Researcher: The target is a polymerase nucleotidyl transferase domain-containing protein from Synechococcales, possibly just one domain of it. The site is a helical stretch near its N-terminus, plus some loop residues, and the binder is an antibody Fv.

Target: MPVHAQRYWEQRLEEDRRLLEERRQNGLKQAQAAAKALRRQWPTVRAVHCFGSVLGDGFRDHSDLDLLVDGLPPEALLDAVSLAEQAGDLPVDLKRGEDLSDDLRARLLRTSQPL

Starting design: VH: EVQLVQSGAEVKKPGSSVKVSCKASGYTFTDHWMHWVRQAPGQGLEWIGEILPAKGSTKYNQKFKDRATLTVDKSTSTAYMELSSLRSEDTAVYYCARMIRFQPGSALDVWGQGTLVTVSS VL: DIQMTQSPSSVSASVGDRVTITCKASQSISDYLAWYQQKPGKSPKLLIYKADNLASGVPSRFSDSGSGTDFTLTISSLQPEDFATYFCQQLLGIPFTFGGGTKVEIK

How should I read the comparisons?

Modeller: All structures and outcomes here are computed predictions, with no experiment to back them. HC and LC mark the binder's heavy and light chains, each numbered sequentially rather than by an antibody scheme; unprefixed residues are the target's. Each mutant is compared with the parent sequence, the best design up to that point.

Researcher: What happens with HC K55R, HC G105S and LC F96M?

Modeller: This mutant underperforms in silico. In the parent, HC K55 in CDR-H2 forms a salt bridge with E15 near the like-charged R18, HC G105 in CDR-H3 grazes W9, and LC F96 in CDR-L3 rests against Y8 and W9. Losing that aromatic packing may matter, but the mutant has no reliable pose, and the swaps cannot be separated.

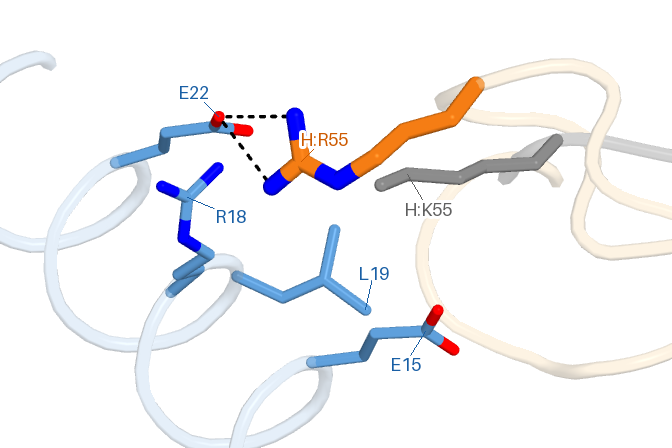
HC K55R beside E15, R18, L19 and E22, with the old side chain gray, the new one orange and target residues blue. Here and below, any dashes link polar atoms that lie close in one sampled model; the description keeps to bonds found in a majority of the models.

Researcher: And HC F102E, HC Q103W and LC S30G?

Modeller: Computed binding goes down sharply, leaving no dependable pose. In the parent's CDR-H3, HC F102 lies against L13, D16, R17 and L20, while HC Q103 only brushes W9; LC S30 in CDR-L1 has no lasting contact. Glutamate would replace a hydrophobic ring with negative charge beside D16, a plausible contributor.

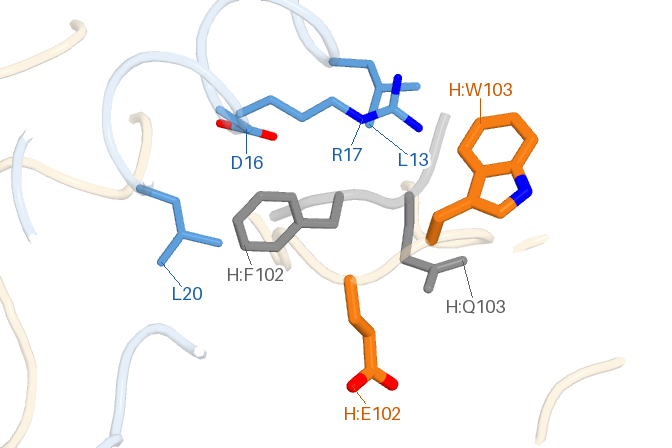
HC F102E and HC Q103W, overlaid on the parent's pose, with L13, D16, R17 and L20.

Researcher: What about HC L52F, HC G105A and LC S30G?

Modeller: Together they are predicted to diminish binding. HC L52 in CDR-H2 originally fits against E15 and L19. A ring there, or an added methyl near W9, might crowd the helix, though the mutant's placement is too uncertain to tell.

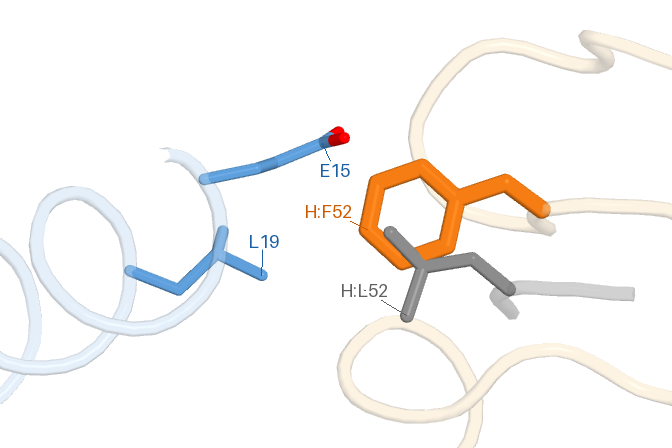
HC L52F with E15 and L19.

Researcher: What does HC Q103W do alone?

Modeller: It is predicted to be damaging. The glutamine hardly reaches W9 and the mutant has no trustworthy pose, so contacts do not explain the loss.

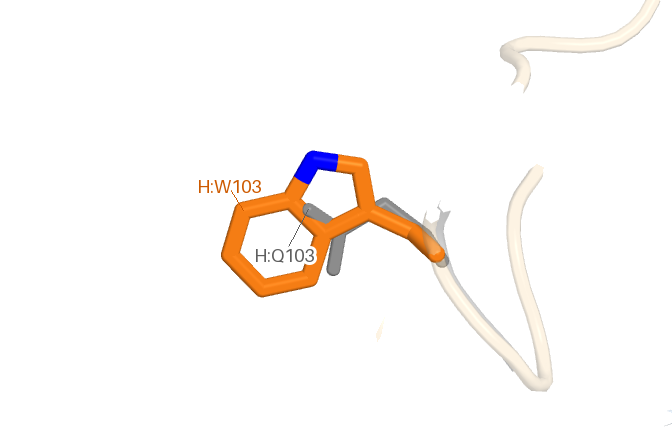
HC Q103W, with no target residue close enough to draw.

Researcher: How do HC W33F, HC R101N and HC F102Y fare?

Modeller: They are predicted to destabilize the complex severely, with no clear pose remaining. In the parent, HC W33 in CDR-H1 leans on R12, and HC R101 in CDR-H3 pairs with D16 and D61 while hydrogen bonding to the D16 backbone. Asparagine lacks that reach and charge, although the altered rings could also contribute.

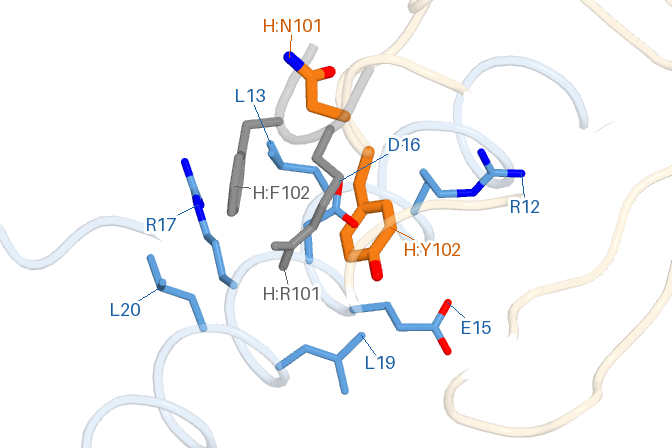
HC F102Y and HC R101N, overlaid on the parent's pose, near R12, L13, D16, R17 and L20.

Researcher: And HC F102G by itself?

Modeller: Computed binding goes down. Glycine removes the ring that spans the helix from L13 to L20. The new contacts are uncertain, but I infer that covering this partly hydrophobic patch helps hold the binder.

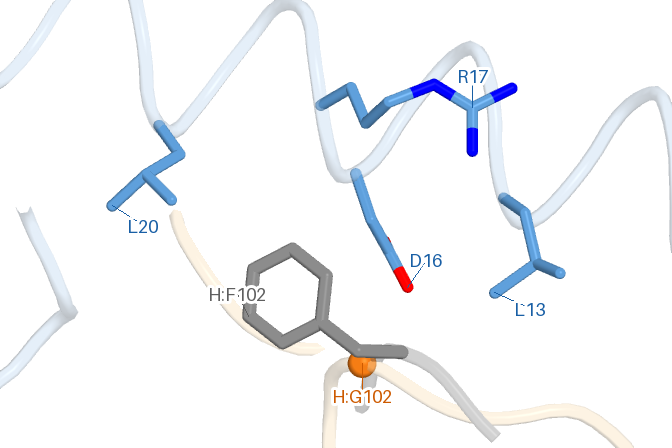
HC F102G with L13, D16, R17 and L20.

Researcher: What about HC P104W?

Modeller: It underperforms badly in silico. The proline sits against W9 and restricts the CDR-H3 backbone. Tryptophan lifts that restriction and adds bulk, either of which might explain why no convincing pose emerges.

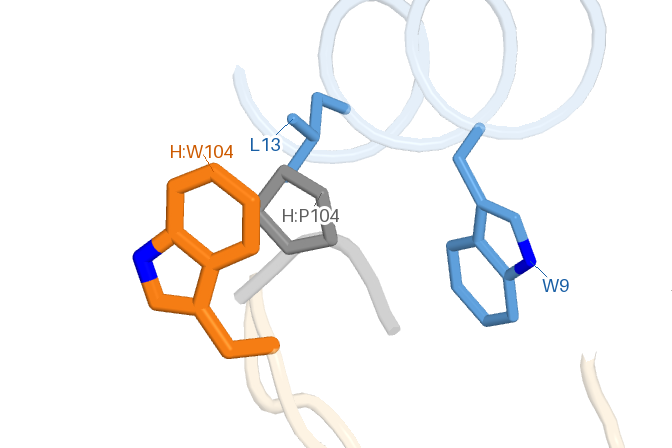
HC P104W with W9 and L13.

Researcher: And next door, HC G105W?

Modeller: That swap is predicted to be highly damaging. The glycine just skims W9. With no reliable mutant pose, I can only suggest that this part of the loop lacks room for a large ring or needs glycine's backbone freedom.

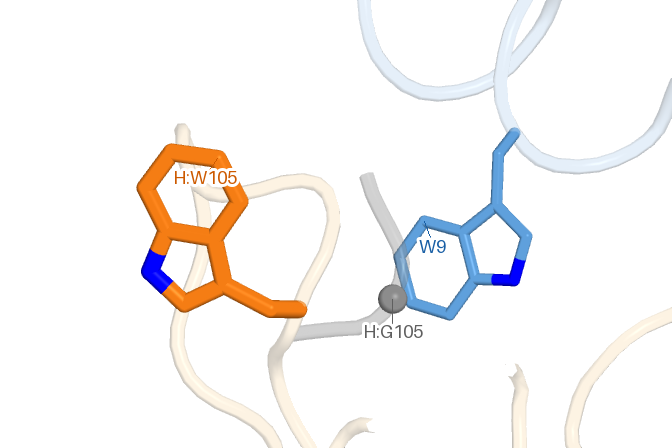
HC G105W with W9.

Researcher: What does HC S106G do?

Modeller: It is predicted to boost binding, and this mutant becomes the parent sequence. The serine in CDR-H3 presses on W9, whereas glycine scarcely meets it. HC P104 shifts from W9 to L13, HC F102 loses L13, and HC W33 gains a hydrogen bond to E15. Removing the side chain may let the loops settle more favorably.

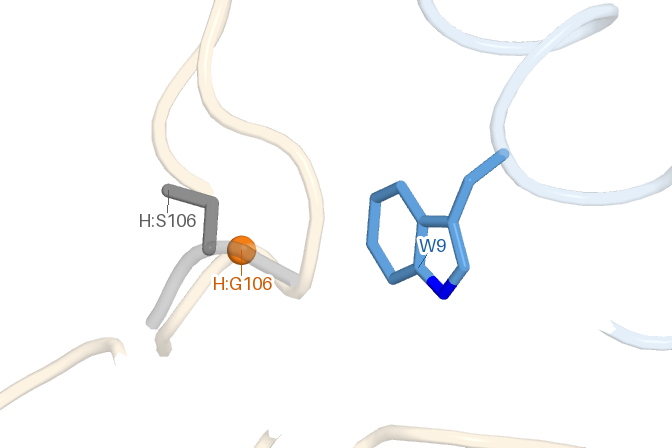
HC S106G with W9.

Researcher: On that parent, how does HC L52I fare?

Modeller: Computed binding goes down steeply. Leucine here touches E15, while isoleucine keeps no consistent contact. HC W33 loses its E15 hydrogen bond, HC E50 its R12 salt bridge, and HC D31 its L19 contact. New contacts from HC W33 to Y8 and the HC I100 backbone to R12 do not compensate. Branching closer to the backbone may disturb the neighboring residues' fit.

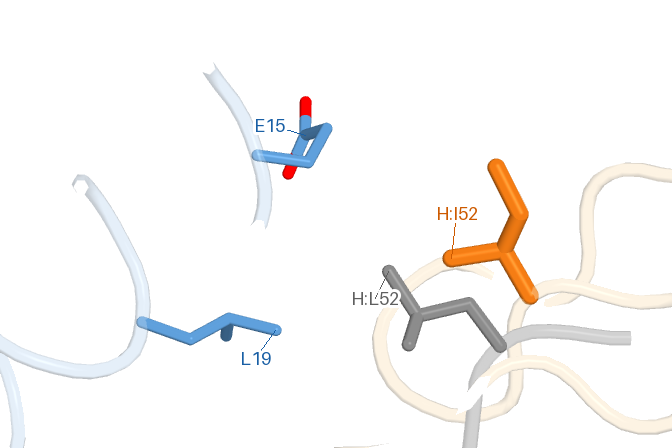
HC L52I with E15 and L19.

Researcher: What about HC T28Q, HC F102W and HC G106F?

Modeller: The combination is predicted to diminish binding greatly. In the parent, HC T28 in CDR-H1 grazes R23, HC F102 covers D16, R17 and L20, and HC G106 lies at the edge of W9. Every swap adds bulk, so crowding is plausible, but there is no dependable pose to locate it.

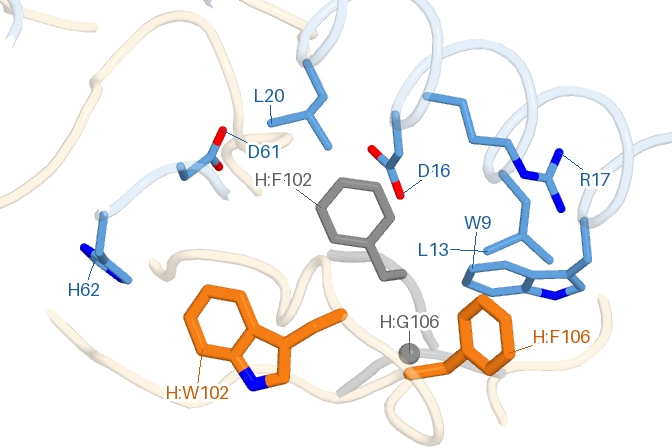
HC F102W and HC G106F, overlaid on the parent's pose, near W9, L13, D16, R17 and L20.

Researcher: And HC W33F, HC R101G and LC F96S?

Modeller: This mutant underperforms by a wide margin in silico, and its placement is unresolved. Phenylalanine cannot donate the hydrogen bond to E15, glycine cannot form salt bridges with D16 and D61, and serine offers Y8 no ring. Each loss could contribute.

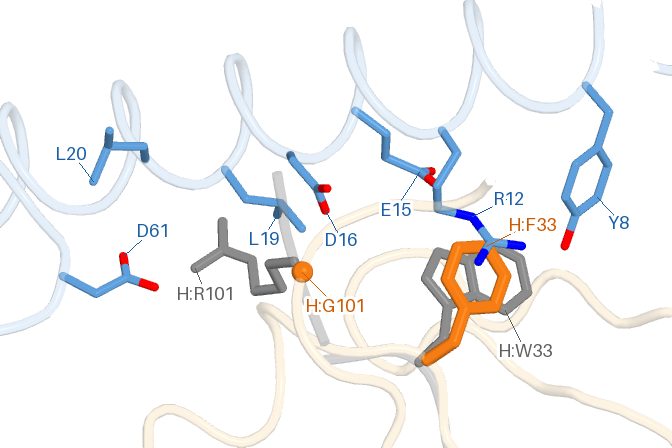
HC R101G and HC W33F, overlaid on the parent's pose, near R12, E15, D16 and D61.

Researcher: What happens with HC G106A?

Modeller: It is predicted to destabilize the complex. Alanine restores packing against W9, but HC W33 loses its E15 hydrogen bond and HC F102 loses R17. Both serine and alanine touch W9 more than glycine does yet fare worse, suggesting that a side chain here compromises the fit elsewhere.

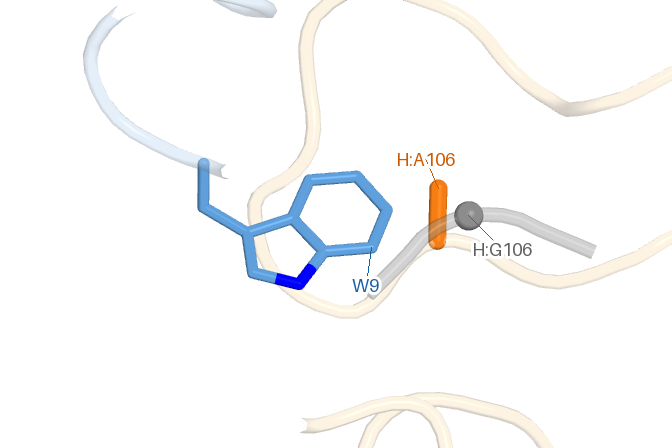
HC G106A with W9.

Researcher: And HC H35Q?

Modeller: The swap is predicted to be tolerated, with essentially no change, and is not carried forward. The histidine in CDR-H1 only brushes R12, and glutamine has no persistent contact, while HC W33 gains packing against E15. That fits a peripheral role.

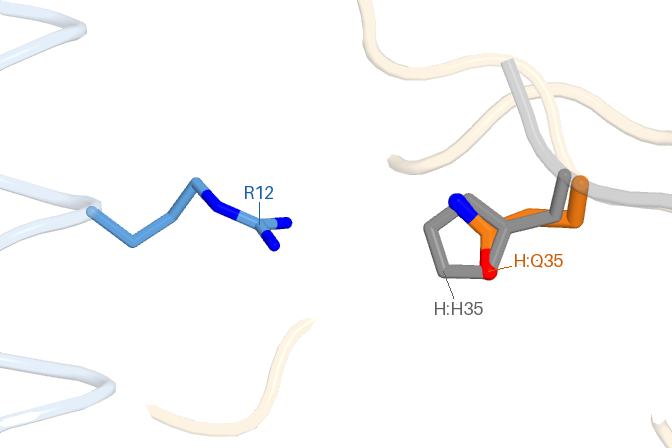
HC H35Q with R12.

Researcher: How do HC D31S, HC K55Y and HC M99R fare?

Modeller: This mutant outperforms the parent sequence in silico and replaces it. HC S31 in CDR-H1 keeps the L19 contact without aspartate's negative charge near D61. HC Y55 removes a positive charge near R18, hydrogen bonds to R18 and E22, and rests on L19. HC R99 in CDR-H3 retains methionine's W9 contact and adds a salt bridge with D16, though it also lies against the like-charged R12.

Elsewhere, HC A54 meets L19, HC P104 returns to W9, and the LC L92 backbone hydrogen bonds to W9, while HC E50 loses its R12 salt bridge and HC K59 loses Y8. Better charge matching may explain the gain, but no single swap can take the credit.

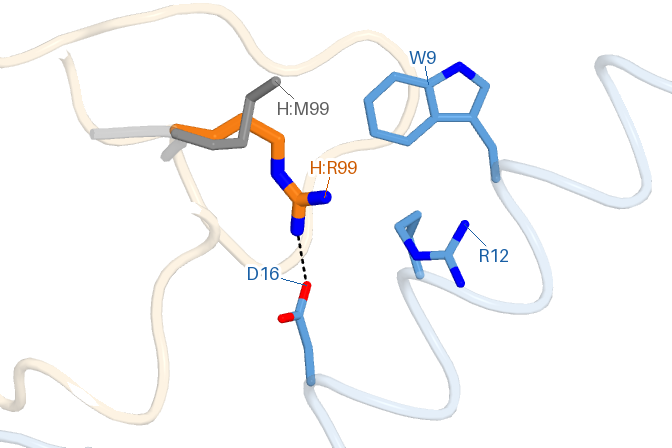
HC M99R with W9, R12 and D16.

Researcher: Which design comes out best overall?

Modeller: The one carrying HC D31S, HC K55Y, HC M99R and HC S106G. It far outperforms the starting design in silico, and its interface is confidently predicted.

Final design: VH: EVQLVQSGAEVKKPGSSVKVSCKASGYTFTSHWMHWVRQAPGQGLEWIGEILPAYGSTKYNQKFKDRATLTVDKSTSTAYMELSSLRSEDTAVYYCARRIRFQPGGALDVWGQGTLVTVSS VL: DIQMTQSPSSVSASVGDRVTITCKASQSISDYLAWYQQKPGKSPKLLIYKADNLASGVPSRFSDSGSGTDFTLTISSLQPEDFATYFCQQLLGIPFTFGGGTKVEIK

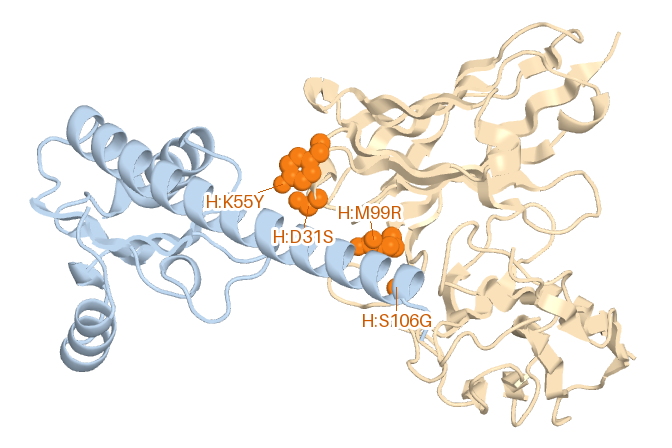
The whole final complex, with the target pale blue, the binder pale orange and side chains that differ from the start as orange spheres.

Researcher: So what does this target want from a binder?

Modeller: The predictions favor aromatic and hydrophobic cover around Y8 and W9, from LC Y32, LC I94, LC F96 and HC P104, with backbone hydrogen bonds from LC L91 and LC L92 to W9. Mid-helix, they favor tryptophan at HC 33 against R12 and E15, arginine at HC 101 reaching D16 and D61, and phenylalanine at HC 102 over R17 and L20. Leucine suits HC 52 beside L19. As a group, neutral serine at HC 31, hydrogen-bonding tyrosine at HC 55 and arginine at HC 99 are predicted to be advantageous.

They also favor keeping glycine at HC 105 and HC 106. They argue against tryptophan at HC 103 through HC 105, isoleucine at HC 52, and stripping the ring from HC 102.